The target is aspartyl-tRNA amidotransferase subunit B from Petrotogaceae.

Target sequence: MLKEKLMEDLKKFMKEKNQIALNTVKLLRSEIKKAEIDTQKELNDDEIIKIIKKQVKMRNESIKQFKDAGRNDLVVNEEKEIAFLKNYLPEEMSEEEIKNIISSIIKEMNATPKQFGLVMKTAIQKIGNQADGSIISKIVKEILG

Starting minibinder, 65 residues: MTEREQYEQEIAELKAEHARVQAVYDALDKDGNPGFEPIKKGLKLLLKDIQESIDLIQWYLEQNQ

All structures and binding effects described here are inferred by computation rather than measured.

## Variant 1: D31A

Asp31 lies in helix 1 of the binder. The starting design has no reliable placement on the target, so its contacts are unknown. With D31A, the binder is predicted to hold the target more firmly. Ala31 makes no consistent contact with the target, so the benefit is probably indirect, perhaps reflecting alanine's greater preference for helices. This variant becomes the baseline, the design on which further mutations are made.

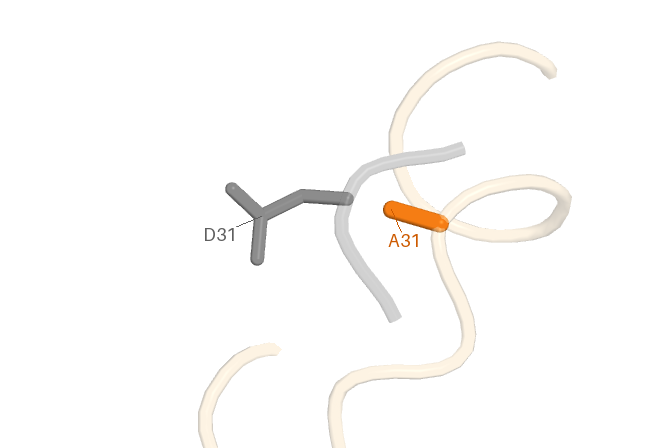
D31A, with the old side chain in gray and the new one in orange; target residues, blue in the close-ups, are too distant to appear here. In every panel, a dashed line is a polar contact in that particular model; the text counts only contacts that most of the models share.

## Variant 2: P38A/Y60L

In binder helix 2, Pro38 makes a backbone hydrogen bond to target Gln40, and Tyr60 rests against target Met14. Predicted affinity for P38A/Y60L is severely compromised, and no dependable binding pose emerges. Losing an aromatic ring against methionine may be costly, but so may replacing a proline that constrains the backbone. Neither mutation is kept.

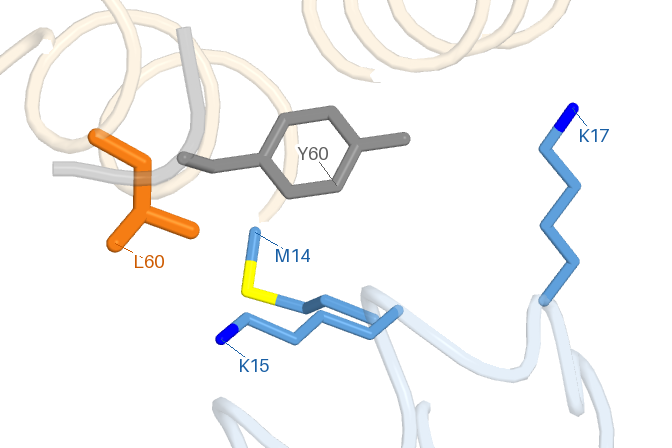
Y60L, with target Met14, Lys15 and Lys17.

## Variant 3: P38T/W59Q

This variant again replaces the proline beside target Gln40, along with binder Trp59, which lies against target Lys11 and Lys15. Relative to the baseline, P38T/W59Q reduces predicted binding. The binder can no longer be placed reliably. Tryptophan offers a broad face to the hydrocarbon stems of lysines, which glutamine probably cannot match, although the proline mutation may also contribute. The baseline stands.

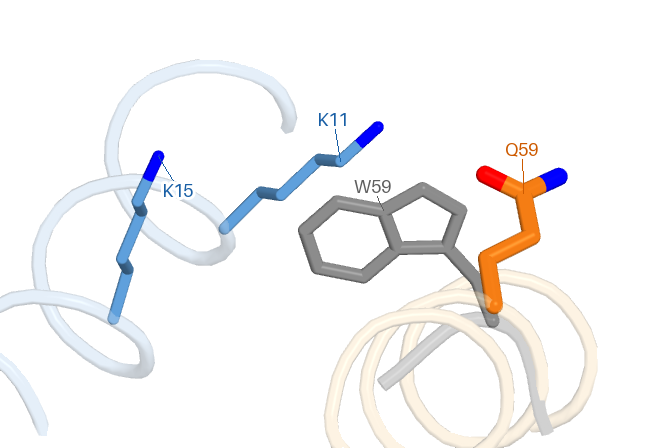
W59Q, with target Lys11 and Lys15.

## Variant 4: Y7F

Tyr7, in binder helix 1, contacts target Met14. Placed in the baseline, Y7F shifts computed binding unfavorably and leaves the pose uncertain. Phenylalanine keeps the ring and lacks only the hydroxyl, so the contact with methionine does not explain the loss. The mutation is dropped.

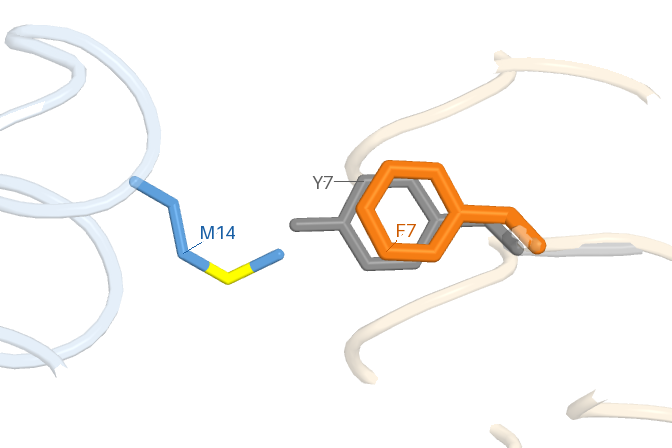
Y7F, with target Met14.

## Variant 5: G42Y/Y60M

Gly42, in binder helix 2, grazes target Ile37, while binder Tyr60 meets target Met14. Against the baseline, G42Y/Y60M is predicted to be far worse, with no well-defined complex. A bulky ring in place of glycine could crowd the interface, and methionine could be a poor substitute for the flat ring at position 60. These effects cannot be separated, and both mutations are discarded.

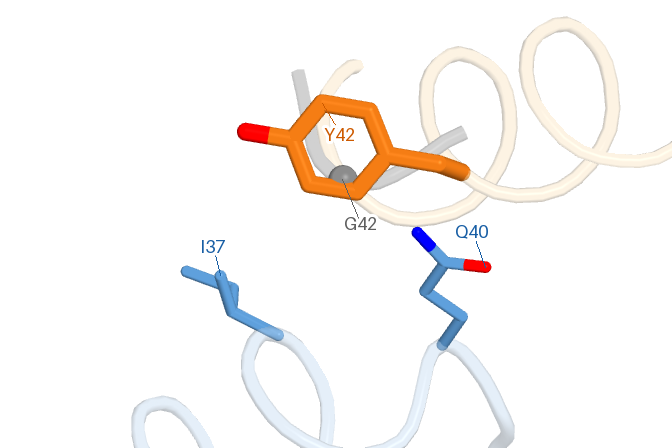
G42Y, with target Ile37 and Gln40.

## Variant 6: K30A

Lys30, in binder helix 1, has no lasting contact with the target. K30A leaves the binder's predicted hold about as it was. Ala30 does not engage the target either, which suggests that this side chain matters little to recognition. The baseline retains lysine.

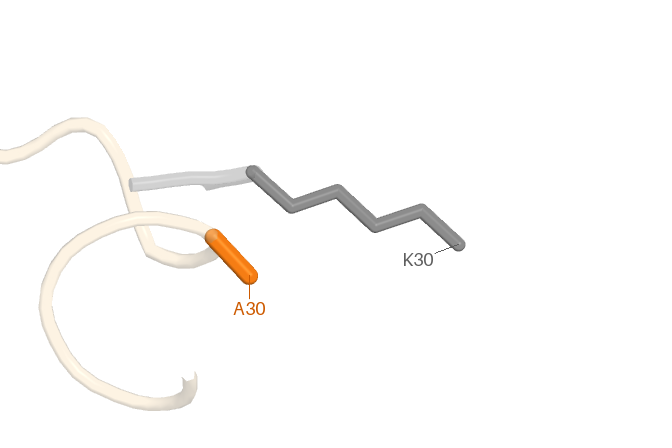
K30A, with no target residue near enough to draw.

## Variant 7: L45V

Leu45, in binder helix 2, sits against target Glu36, Ile37 and Gln40. With L45V, the binder is expected to hold the target less firmly. No reliable pose remains from which to read new contacts. Valine is shorter and less suited to a helix, so it may fail to reach the same surface or may unsettle the backbone. Leucine stays.

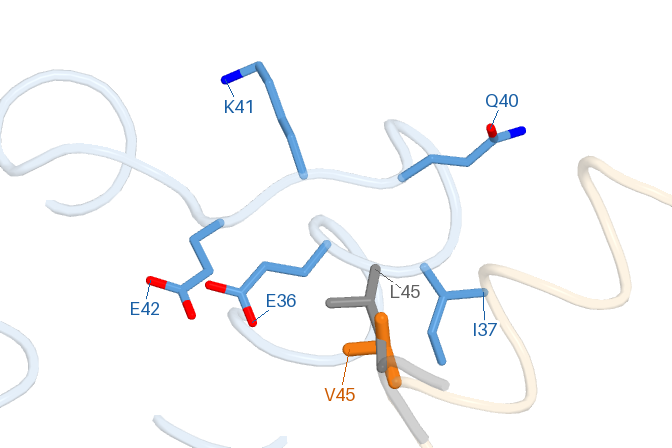
L45V, with target Glu36, Ile37, Gln40, Lys41 and Glu42.

## Variant 8: K48L

Lys48, in binder helix 2, forms a salt bridge with target Glu42. Predicted affinity for K48L is greatly improved.

Leu48 itself only brushes target Lys33 and Ile37, but the whole binder shifts. Its Lys41 and Lys44 settle against target Ile37, and its Leu45 gains contact with target Lys33. In exchange, binder Lys41 and Leu45 leave target Gln40, and binder Leu46 leaves target Ile37. The salt bridge may have been tethering the helix in a less favorable position: an attractive individual contact need not benefit the interface as a whole. K48L joins D31A in the baseline.

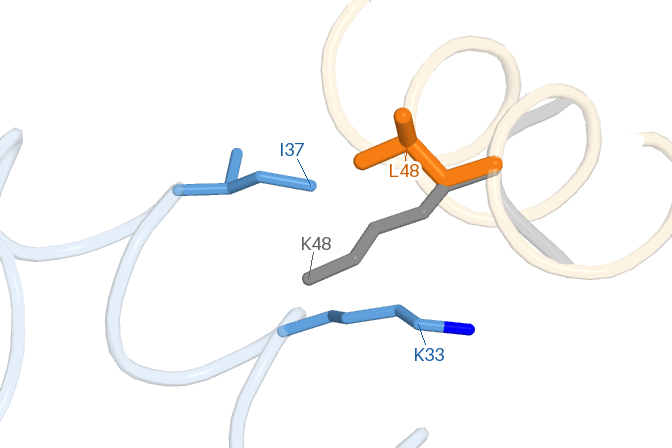
K48L, with target Lys33 and Ile37 and the old binder superimposed on the new pose.

## Variant 9: L45Y

Binder Leu45 now nestles among target Lys33, Lys34 and Ile37. L45Y reduces modelled binding relative to the baseline. Tyr45 still touches target Lys34 and Ile37 and adds a hydrogen bond to target Asp38, but loses target Lys33. Binder Lys41 trades its contact with target Ile37 for a salt bridge to Asp38, while binder Asp49 loses its bridge to target Lys33. The new polar contacts apparently do not repay these losses, and the mutation is set aside.

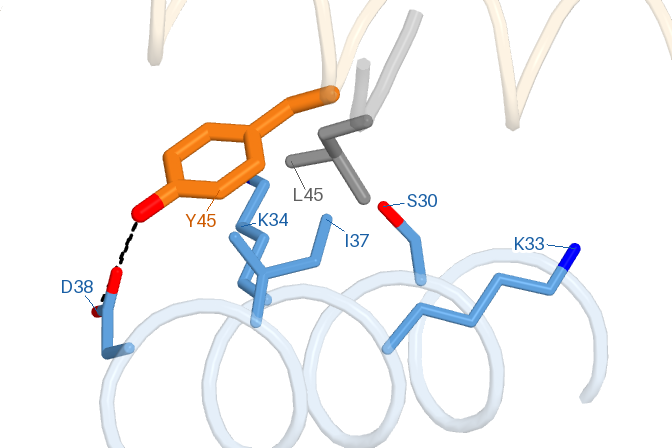
L45Y, with target Ser30, Lys33, Lys34, Ile37 and Asp38.

## Variant 10: L45F

The same leucine, against target Lys33, Lys34 and Ile37, is changed to phenylalanine. L45F shifts predicted binding sharply for the worse. Phe45 keeps those neighbors and also reaches target Ser30, yet binder Lys44 separates from target Ile37 and binder Glu52 from target Leu10. With valine and both aromatic residues faring worse, the position seems to need leucine's size and shape more than hydrophobicity alone. The baseline is unchanged.

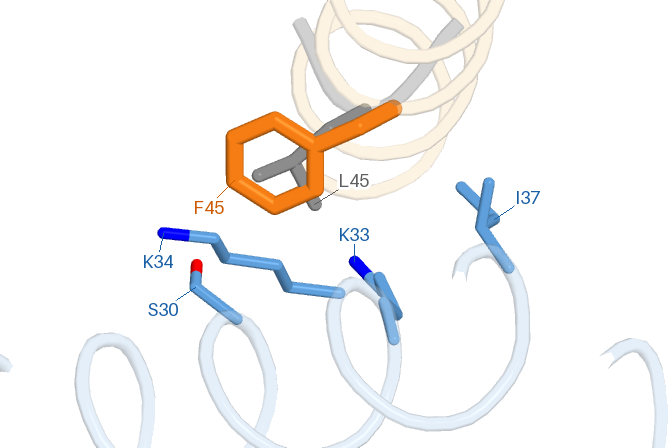
L45F, with target Ser30, Lys33, Lys34 and Ile37.

## Variant 11: L48K/I57L

In binder helix 2, Leu48 lightly touches target Lys33 and Ile37, and Ile57 just reaches target Met14. Compared with the baseline, L48K/I57L is computed to be far worse.

Leu57 keeps the marginal contact with target Met14, while Lys48 restores the salt bridge to target Glu42 and the pose shifts. Binder Leu45 moves onto target Gln40 and Lys41, the binder's own Lys41 and Lys44 leave target Ile37, and its Tyr7 leaves target Met14. This partial reversal of variant 8 points to the lysine, although I57L is not tested alone. Neither mutation is carried forward.

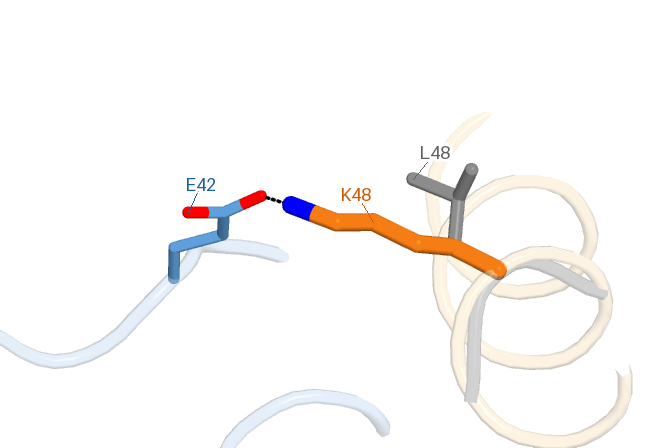
L48K, with target Glu42 and the old binder superimposed on the new pose.

## Variant 12: L56D/Y60W

Leu56, in binder helix 2, fits against target Leu10, Lys11 and Met14. Binder Tyr60 lies on target Met14 and Lys15 and hydrogen-bonds to Lys17. L56D/Y60W leaves the predicted hold much looser, with no trustworthy pose. Placing a charged aspartate on a largely nonpolar patch is a plausible cause, though the larger ring at position 60 could also interfere. The pair is rejected.

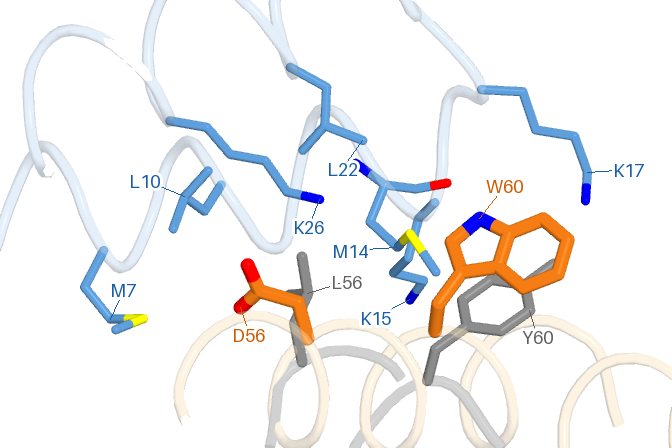
L56D/Y60W overlaid on the earlier design's pose, with target Met7, Leu10, Met14, Lys15, Lys17, Leu22 and Lys26.

## Variant 13: L56I

Here binder Leu56, the partner of target Leu10, Lys11 and Met14, is exchanged for its isomer. With L56I, the binder is predicted to hold the target far less firmly. Ile56 keeps those partners and adds target Met7, but the pose moves: binder Lys41 and Lys44 lose target Ile37, and binder Leu45 loses target Lys33. Isoleucine branches closer to the backbone, which may change how the helix seats and disturb contacts several turns away. Leu56 is retained.

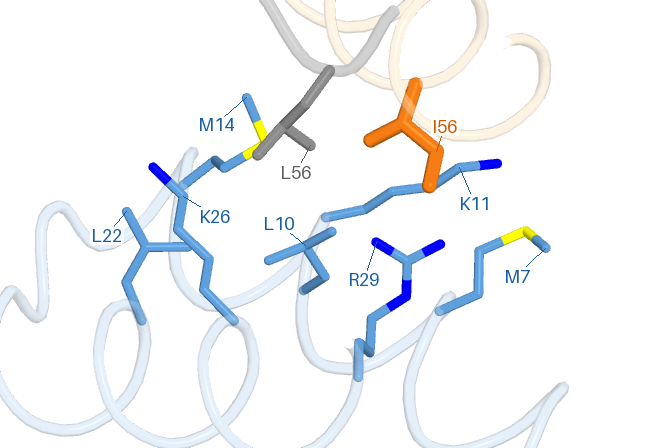
L56I, with target Met7, Leu10, Lys11, Met14, Leu22, Lys26 and Arg29.

## Variant 14: Y7L/S53D

Binder Tyr7 leans on target Met14, while Ser53, in binder helix 2, makes only glancing contact with target Lys26. Predicted affinity for Y7L/S53D is improved. Leu7 has no persistent target contact, whereas Asp53 forms a salt bridge with target Lys26. The new charge pair is a reasonable explanation, but neither mutation is isolated, so the credit remains unassigned. The result does suggest that a ring at position 7 is dispensable in this setting. Both mutations enter the baseline.

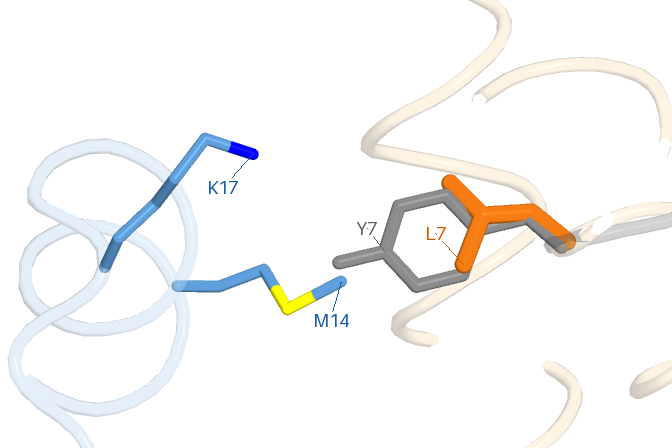
Y7L, with target Met14 and Lys17.

## Variant 15: E3G

Glu3, near the start of binder helix 1, forms a salt bridge with target Lys17. E3G greatly reduces computed binding, and Gly3 makes no stable contact with the target. The loss of the charge pair probably matters, and glycine's flexibility may also fray the end of the helix. Glutamate stays.

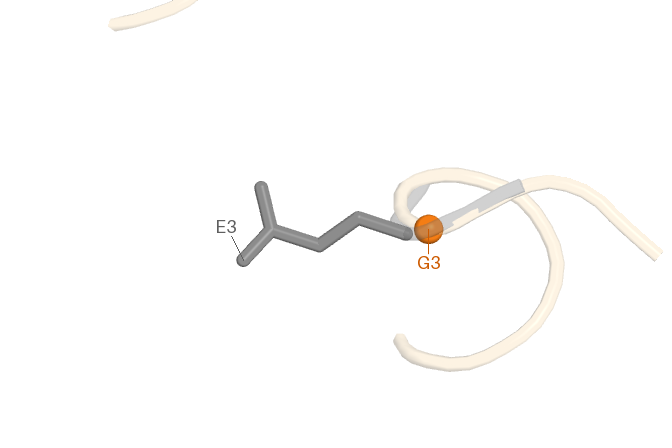
E3G, with the old binder superimposed on the new pose and no target residue near enough to draw.

## Variant 16: D49N

Asp49, in binder helix 2, hydrogen-bonds to target Ser30 and forms a salt bridge with target Lys33. Placed in the baseline, D49N leaves predicted binding roughly where it was. Asn49 hydrogen-bonds to both partners, suggesting that a neutral side chain of similar shape can stand in for the charged one. The baseline keeps aspartate.

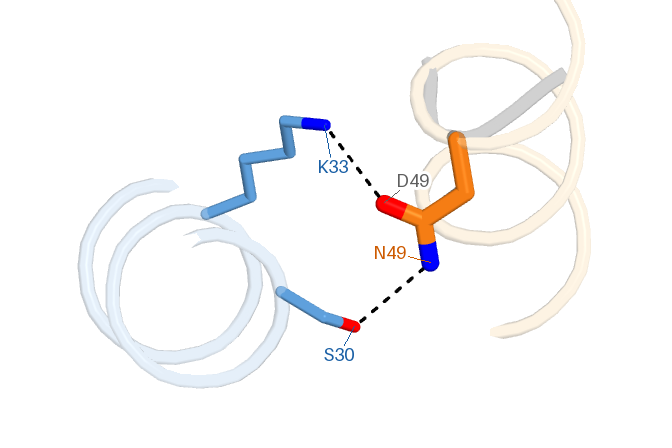
D49N, with target Ser30 and Lys33.

## Variant 17: D49S

Serine now replaces the same aspartate between target Ser30 and Lys33. Against the baseline, D49S is predicted to be far worse. Ser49 touches and hydrogen-bonds to target Lys33 but loses Ser30. The binder shifts, bringing its Pro38 and Leu45 back to target Gln40 and taking its Lys41 and Lys44 off target Ile37. Since asparagine is tolerated, serine's shorter reach is a likelier cause than its lack of charge. The mutation is not kept.

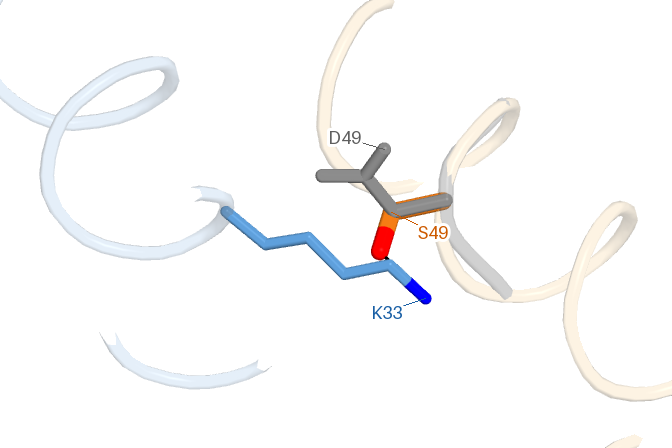
D49S, with target Lys33 and the old binder superimposed on the new pose.

## Variant 18: E52K

Glu52, in binder helix 2, lies along target Leu10 and Arg29 and forms salt bridges with target Arg29 and Lys33. E52K leaves the modelled hold far looser, and the binder has no convincing placement. Reversing the charge probably turns attraction to these basic residues into repulsion. Glu52 remains.

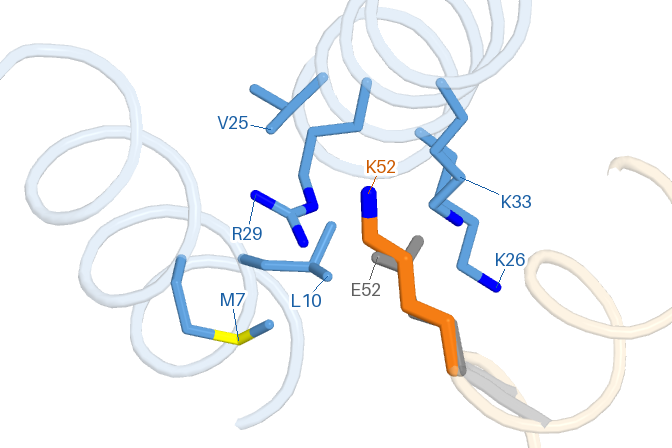
E52K overlaid on the earlier design's pose, with target Met7, Leu10, Val25, Lys26, Arg29 and Lys33.

## What the predictions favor

The best design is variant 14, which carries Y7L/D31A/K48L/S53D and is predicted to bind far better than the start, with a well-defined modelled interface.

Final sequence: MTEREQLEQEIAELKAEHARVQAVYDALDKAGNPGFEPIKKGLKLLLLDIQEDIDLIQWYLEQNQ

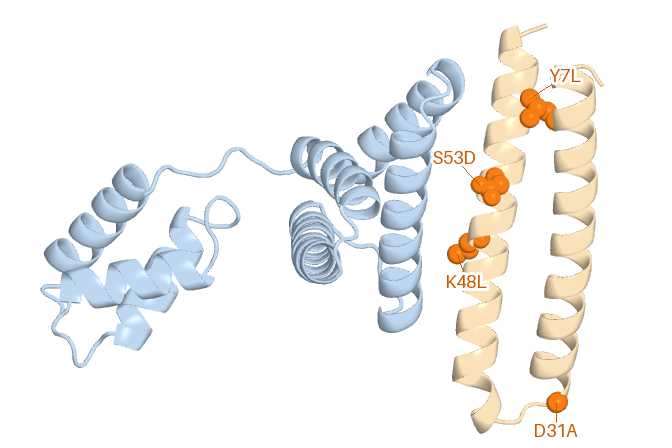
The final complex, with the target in pale blue, the binder in pale orange and the side chains that differ from the start as orange spheres.

The predictions favor a binder whose helix 2 combines closely fitted nonpolar side chains with acidic ones. Around target Ile37, they favor leucines at binder positions 45 and 48, supported by the stems of binder Lys41 and Lys44. On the patch formed by target Leu10, Lys11, Met14 and Lys15, they favor leucine at position 56. Binder Trp59 and Tyr60 also cover this patch, although the case for their rings rests on paired mutations.

Between these patches, the target presents Lys26, Arg29, Ser30 and Lys33. The favored partners are glutamate at binder position 52, aspartate or asparagine at 49, and probably aspartate at 53. From helix 1, glutamate at position 3 pairs with target Lys17, and alanine is preferred to aspartate at position 31, away from the interface.

The predictions argue against lysine at 48 or 52, serine at 49 and glycine at 3. They also disfavor valine, phenylalanine or tyrosine at 45 and even isoleucine at 56, two positions where this target appears to select for the particular shape of leucine.